# Fitting a nanobody to a Bacillales CBS domain protein

The target was a CBS domain-containing protein from Bacillales, and the binder was a nanobody (VHH).

Target sequence: MAVIEEVMTRSVETCSPSSSVIEVAKKMKELDVGVMPLEEGNQLVGLVTDRDIVINGLAEKETGDFKARDVMTKDPECVHPDTDINEAFNLMSEKQIRRLPVVDQNNQLAGIVSIGDLAVKLNENRESGDALDQISRPAKPEK

Starting nanobody: EVQLVESGGGVVQPGGSLRLSCVASRIIVSDSPNAWYRQTPGNQRDWLATILRDGSTIYADSVKGRFTVSRDNAKNTVYLQMNSLRPEDTALYYCRDSDRGYWGQGTLVTVSS

Structure prediction before any mutation:
Amino acid sequence: MAVIEEVMTRSVETCSPSSSVIEVAKKMKELDVGVMPLEEGNQLVGLVTDRDIVINGLAEKETGDFKARDVMTKDPECVHPDTDINEAFNLMSEKQIRRLPVVDQNNQLAGIVSIGDLAVKLNENRESGDALDQISRPAKPEK
Amino acid sequence: EVQLVESGGGVVQPGGSLRLSCVASRIIVSDSPNAWYRQTPGNQRDWLATILRDGSTIYADSVKGRFTVSRDNAKNTVYLQMNSLRPEDTALYYCRDSDRGYWGQGTLVTVSS
Repeated sequence: MAVIEEVMTRSVETCSPSSSVIEVAKKMKELDVGVMPLEEGNQLVGLVTDRDIVINGLAEKETGDFKARDVMTKDPECVHPDTDINEAFNLMSEKQIRRLPVVDQNNQLAGIVSIGDLAVKLNENRESGDALDQISRPAKPEK
Repeated sequence: EVQLVESGGGVVQPGGSLRLSCVASRIIVSDSPNAWYRQTPGNQRDWLATILRDGSTIYADSVKGRFTVSRDNAKNTVYLQMNSLRPEDTALYYCRDSDRGYWGQGTLVTVSS
């Protein structure tokens, strides 16, 4: 069985919860990602998505003068580097999550996974007699 | 030290049922997702089922509809109800505290005629 550590992206850029949403959006654009983990004191404290910024931030039509903490998801769903990839995939499906932070036992960010990365890894089992159950050919993850 | 202790394993005929228990000490089961895994000799552990902090449950396809994970917070215990058991369910069954990565020592389930 494959574990999250085998598929996670290790070089994860983060922002401070004190970052402006404009800073976060610029970093999302530079990195071509729709989600940004927030760290404080080497601890994961939240997640911000591009949807959070638009719906929860800009809907008031005032300014982009909101902090990441003002629109973030607190206590986000997470997995551990040695979590089974099937478990993580089913969790993401149940909670409708496209990207999931990976934290160690001290709540320090170890990486991030996408549901697409998990789907690709799960498809690699086709040599185990799953040929008739082969789902669509794996797509290269974009981010 | 943190301990997860599985019990309830044994020998059962195909089609039978067993209920496994996982009692935790030094941690609170409701503070973390709790998972059940199983392992056959020479293989890696296979994930079976997880109960999340909010009580929702997720299952591997191989056991969906036959196994049910549940939790009793007053007893600090996680359960796996296994129904319609098959010979391929023979394995060592482990519970796991997902946030901290702790494992129990396992309880053996044998399904044979």

The target site combined a helical face (N86, E87, N90, L91, E94 and K95) with a largely acidic loop between D75 and D84. It also took in the strand residue V103 and loop residues M1, D104, Q105 and N107. Numbering runs sequentially along each chain and follows no antibody scheme.

Each variant was compared with the template, meaning the best design so far. All structures and outcomes here were computed, and none was measured in an experiment.

## 1. L52M + D99H

The binder's L52, in CDR2, rested on target L91, while D99, in CDR3, only grazed target H80, D104 and Q105. The pair pushed predicted binding sharply upward, and the variant became the template.

M52 reached across target L91, E94 and K95. H99 lay against target C78 and hydrogen-bonded to N107, and binder R53 gained a hydrogen bond to the backbone of target D75. Methionine's reach and the loss of a negative charge near an acidic surface may both have helped, but neither edit was tested alone.

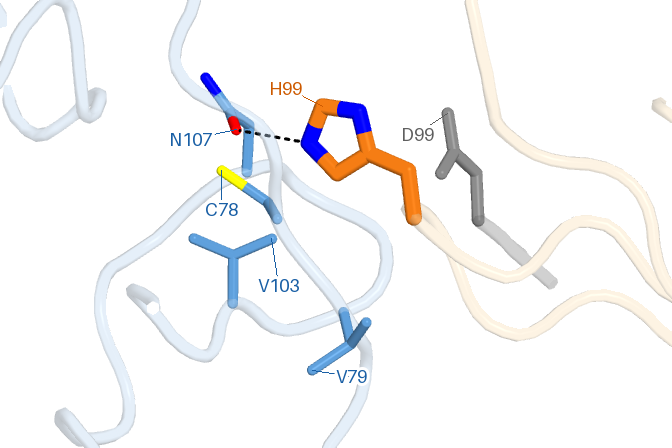
D99H beside target C78, V79, V103 and N107, with the old side chain gray, the new one orange and target residues blue. In every panel, a dashed line is a polar contact in that particular model; the text counts only contacts that most of the models share.

## 2. I58S

The binder's I58, in CDR2, lay against N90, L91 and E94 on the target helix. Between I58S and the template, predicted binding gave a large advantage to the template.

The variant could not be placed reliably on the target. Serine was probably too small and polar to cover this patch.

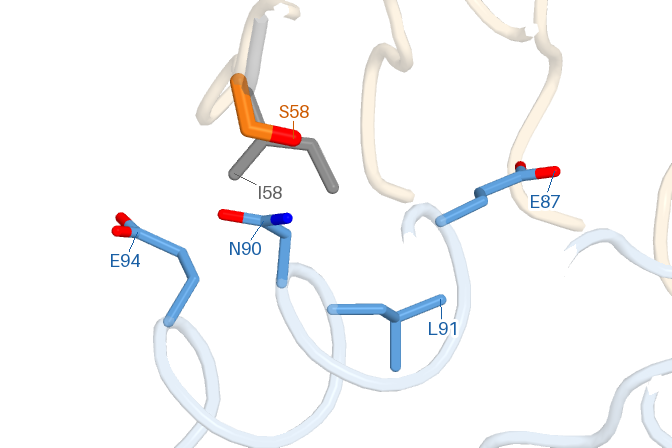
I58S laid onto the earlier design's pose, with target E87, N90, L91 and E94.

## 3. R53K

In CDR2, R53 formed a salt bridge with target E77 and a hydrogen bond to the backbone of target D75. Placed in the template, R53K shifted predicted binding unfavorably and was dropped.

K53 formed a salt bridge with target D75 instead. Since the charge was unchanged, the loss suggests that arginine's broad guanidinium group suited this loop by engaging a side chain and the backbone together.

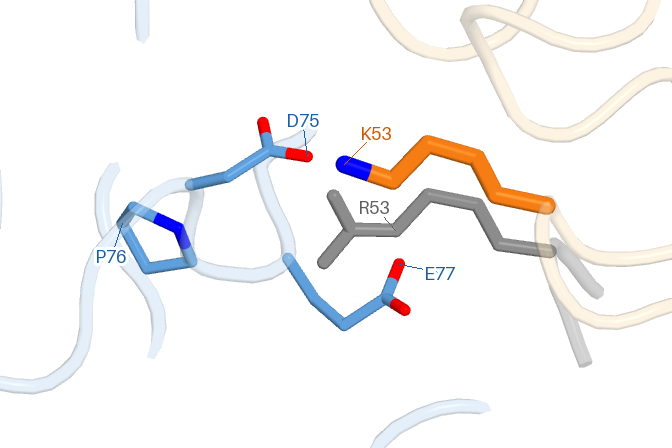
R53K with target D75, P76 and E77.

## 4. A35I

The binder's A35, in CDR1, made only glancing contact with target E87. A35I drove predicted binding steeply downward, so alanine stayed.

No dependable model of the complex emerged. A branched side chain may have crowded target E87, which accepted hydrogen bonds from several binder residues. Light contact need not mean spare room.

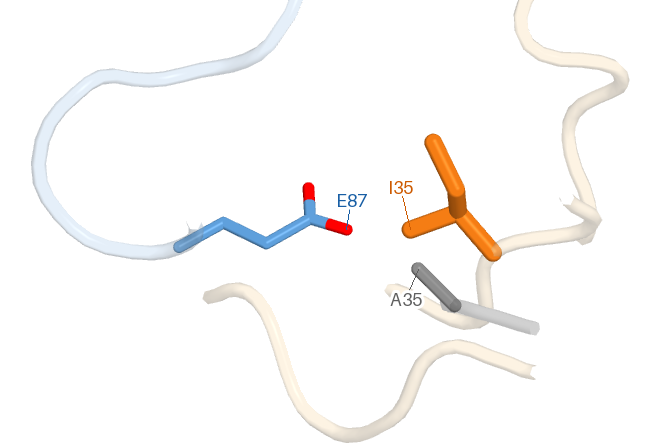
A35I beside target E87.

## 5. H99R

The binder's H99 sat against target C78 and hydrogen-bonded to N107. H99R held the advantage over the template in predicted binding and was carried forward.

R99 kept both contacts and added a salt bridge to target D75. A longer, positively charged side chain probably complemented the acidic loop better than the mostly neutral histidine.

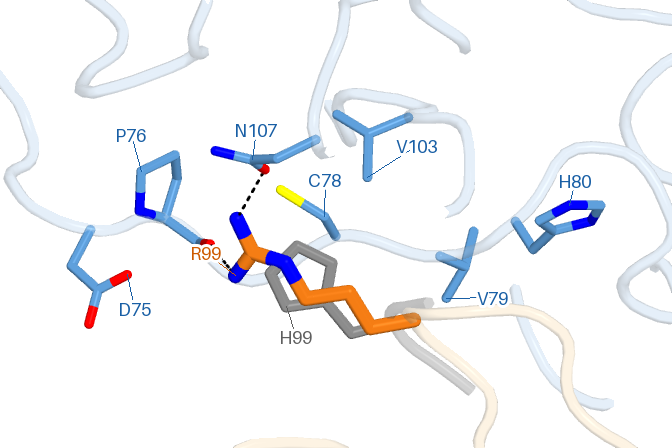
H99R with target D75, P76, C78, V79, H80, V103 and N107.

## 6. S98M

In CDR3, S98 shared a backbone-to-backbone hydrogen bond with target H80 and also hydrogen-bonded to target E87. Introducing S98M shifted modelled binding very unfavorably, and the template stood.

The variant's position on the target was uncertain. Methionine lacks serine's hydroxyl, and its bulk may have forced the paired backbones apart.

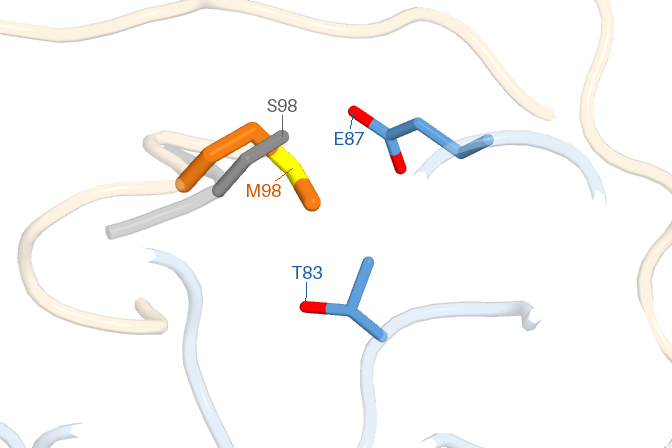
S98M laid onto the earlier design's pose, with target T83 and E87.

## 7. D54S

The binder's D54, in CDR2, formed a salt bridge with target K95. D54S pushed expected binding downward and was not kept.

S54 scarcely reached the lysine, so the lost charge pair was the likely cause. Although much of the site was acidic, this end of the helix appeared to favor a negative partner.

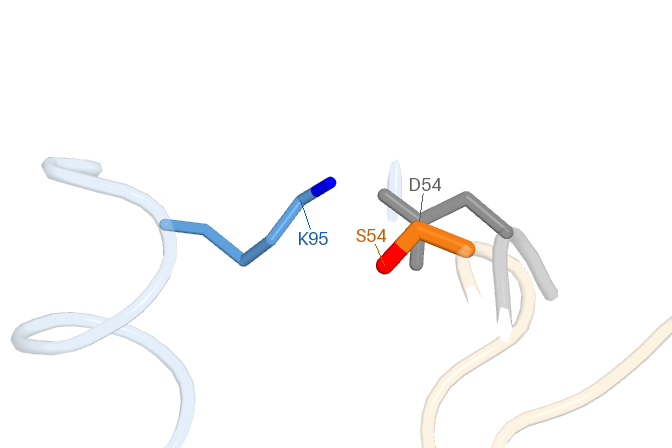
D54S beside target K95.

## 8. P33T + I58T + R100K

In CDR1, P33 rested on target L91. Binder I58 covered target N90, L91 and E94, and R100, in CDR3, brushed target H80 and Q105. In predicted binding, the advantage went to the variant, which became the template.

T33 hydrogen-bonded to target E77, while T58 kept contact with target N90 and E94. K100 and target Q105 formed hydrogen bonds involving each other's backbones. Elsewhere, binder R53 gained a hydrogen bond to the backbone of target P76, and binder W47 lost its packing against target D84.

The new polar contacts may have outweighed the lost packing, though no single edit could be credited. Threonine retains a branch that serine lacks, which may explain why position 58 tolerated it.

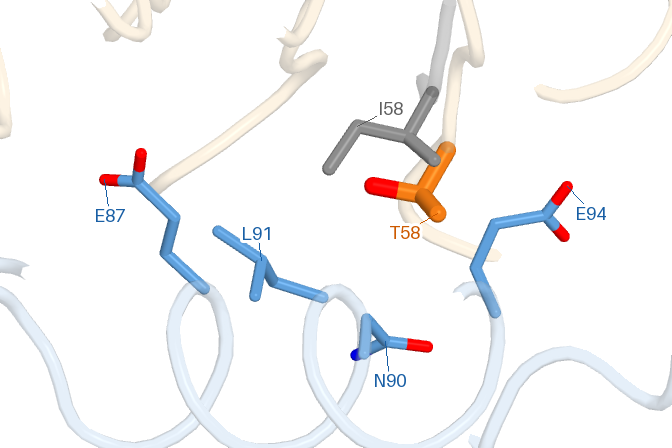
I58T with target E87, N90, L91 and E94.

## 9. S98M

In the updated template, S98 still bonded to target H80 and E87, and its backbone also hydrogen-bonded to target T83. In this setting, S98M moved predicted binding far in the unfavorable direction and was discarded.

Again no trustworthy arrangement was found, suggesting that the difficulty was local to position 98.

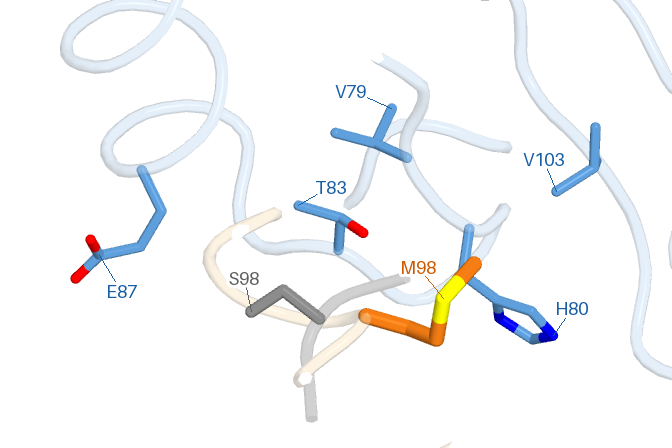
S98M with target V79, H80, T83, E87 and V103.

## 10. I28T + K100R

The binder's I28, in CDR1, had no consistent contact with the target, while K100 hydrogen-bonded with target Q105. Basically, the pair moved predicted binding nowhere, and the template was retained.

T28 likewise found no steady partner, and R100 only skimmed target H80 and Q105. Unless the edits offset each other, the bonds to target Q105 mattered little, and lysine was probably not the main source of the gain in variant 8.

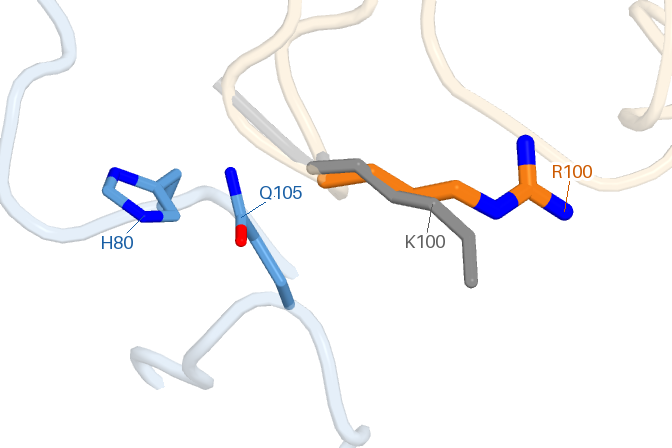
K100R with target H80 and Q105.

## 11. S56T

In CDR2, S56 lightly touched target E94 and K95. S56T against the template was about a tie in predicted binding, so serine remained.

T56 settled against both residues, and binder R53 gained a salt bridge to target D75. These added contacts did not explain the unchanged outcome.

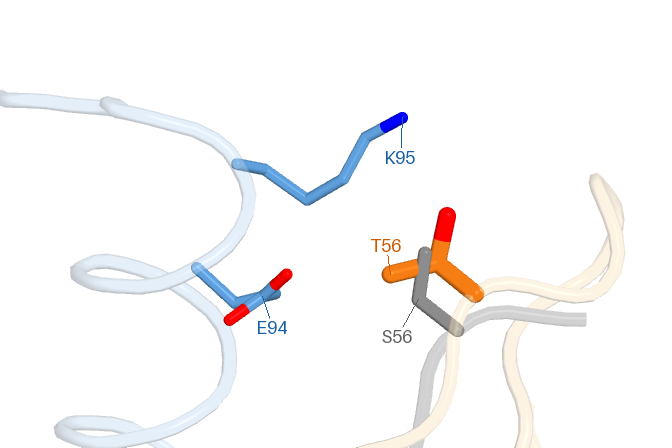
S56T with target E94 and K95.

## 12. T58R + R99Y + K100P

Binder T58 lay on target N90 and E94, R99 engaged target C78 and N107, and K100 bonded with target Q105. Together in the template, these edits shifted computed binding very unfavorably, and none was kept.

The complex was too uncertain to assign contacts. Arginine may have crowded the helix, tyrosine removed a charge near the acidic loop, and proline removed a backbone hydrogen-bond donor. Any of these could have contributed.

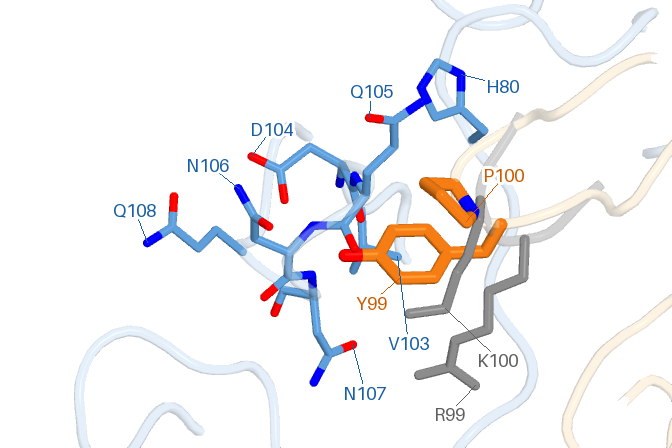
R99Y + K100P laid onto the earlier design's pose, with target H80 and V103 through Q108.

## 13. S98L

The binder's S98 linked target H80, T83 and E87 through hydrogen bonds. S98L sent predicted binding sharply downward, leaving the template in place.

No reliable binding geometry emerged. Like methionine, leucine could not supply a side-chain hydrogen bond to target E87 and probably needed too much space.

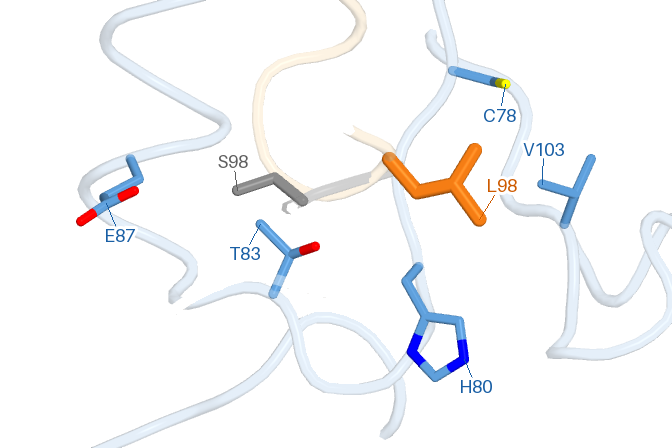
S98L with target C78, H80, T83, E87 and V103.

## 14. A35L + T58V + R99F

Binder A35 grazed target E87, T58 contacted target N90 and E94, and R99 met target C78 and N107. The template kept its place, with a large advantage in predicted binding.

The variant had no well-defined placement. Crowding at position 35 was a plausible cause, given A35I, and phenylalanine also gave up arginine's charge and hydrogen bonding. Valine resembles threonine in shape, but its effect could not be separated.

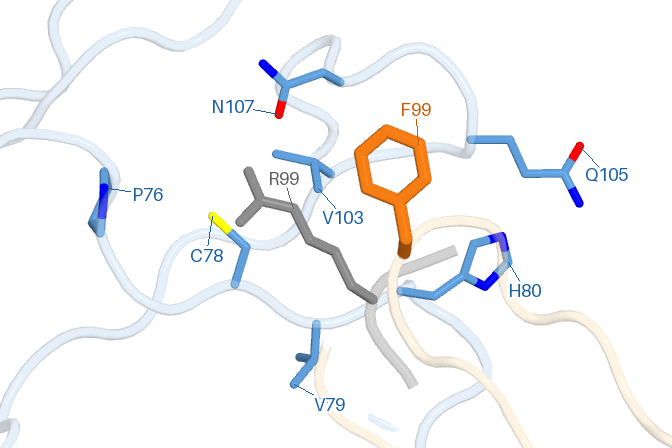
R99F laid onto the earlier design's pose, with target P76, C78, V79, H80, V103, Q105 and N107.

## 15. S98Y

Binder S98 held target H80 and T83 through its backbone and target E87 through its hydroxyl. Placed in the template, S98Y caused a large unfavorable shift in predicted binding and was set aside.

Its contacts could not be modelled with confidence. Tyrosine offers a hydroxyl too, but at the end of a large ring, so size and geometry probably mattered here.

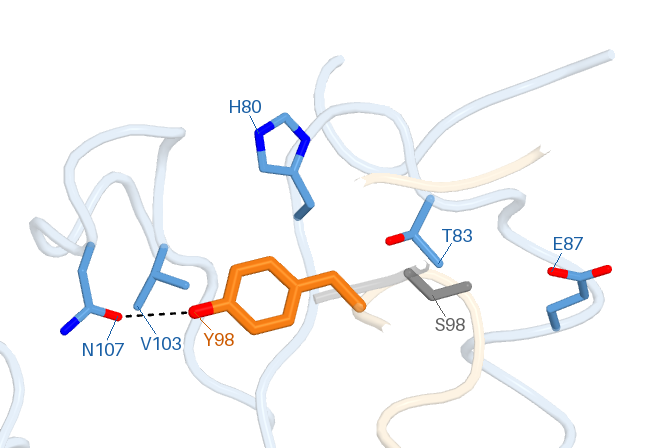
S98Y with target H80, T83, E87, V103 and N107.

## 16. M52L + D54N

The binder's M52 spanned target L91, E94 and K95, and D54 paired with the charge of target K95. The two edits pushed predicted binding far downward, and neither was adopted.

L52 retained target L91 and K95 but lost E94, while the neutral N54 made no lasting contact. Losing the salt bridge probably hurt, as with D54S. The larger drop here hinted that methionine's reach also mattered, although M52L was not tested alone.

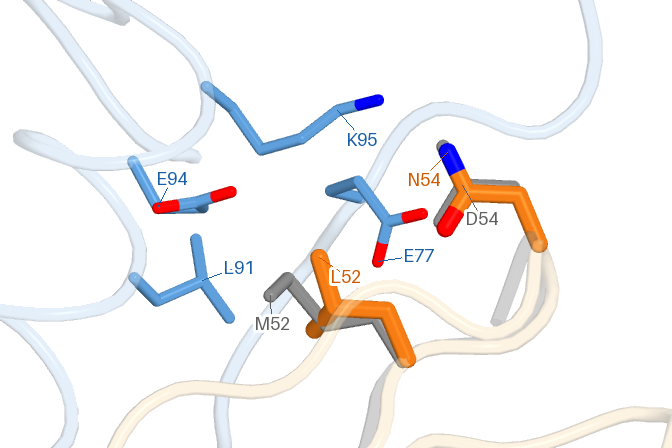
M52L + D54N with target E77, L91, E94 and K95.

## The final design

Variant 8 was the best overall, carrying P33T + L52M + I58T + D99R + R100K relative to the start. Its predicted binding was far better than the starting nanobody's, and its interface was modelled with confidence.

Final nanobody: EVQLVESGGGVVQPGGSLRLSCVASRIIVSDSTNAWYRQTPGNQRDWLATIMRDGSTTYADSVKGRFTVSRDNAKNTVYLQMNSLRPEDTALYYCRDSRKGYWGQGTLVTVSS

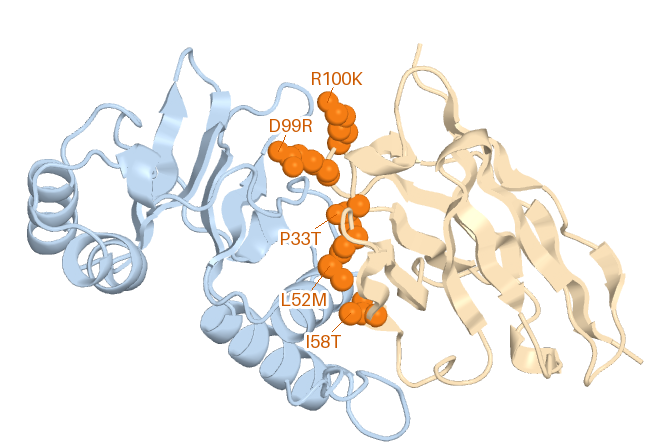
The whole final complex, with the target pale blue, the binder pale orange and side chains that differ from the start as orange spheres.

## What this target wants from a binder

Around target E87, the predictions favored small binder residues: alanine at 35 and serine at 98, whose backbone also bonded to target H80 and T83. Binder Y37 and T50 hydrogen-bonded to the same glutamate and W47 lay against the helix, though these three were never varied.

Along the target helix, the favored binder had a long, flexible methionine at 52, an aspartate at 54 opposite target K95, and a branched isoleucine or threonine at 58.

Near the acidic loop, the predictions favored arginine at binder positions 53 and 99. The salt bridge from R99 to target D75 did not persist in the final model, but its contacts with target C78 and N107 did. Binder T33 added a hydrogen bond whose separate value was untested, and positions 28, 56 and 100 appeared to tolerate the modest edits in variants 10 and 11.

The predictions argued against bulk at binder positions 35 and 98, serine at 58, lysine at 53 and removing the negative charge at 54.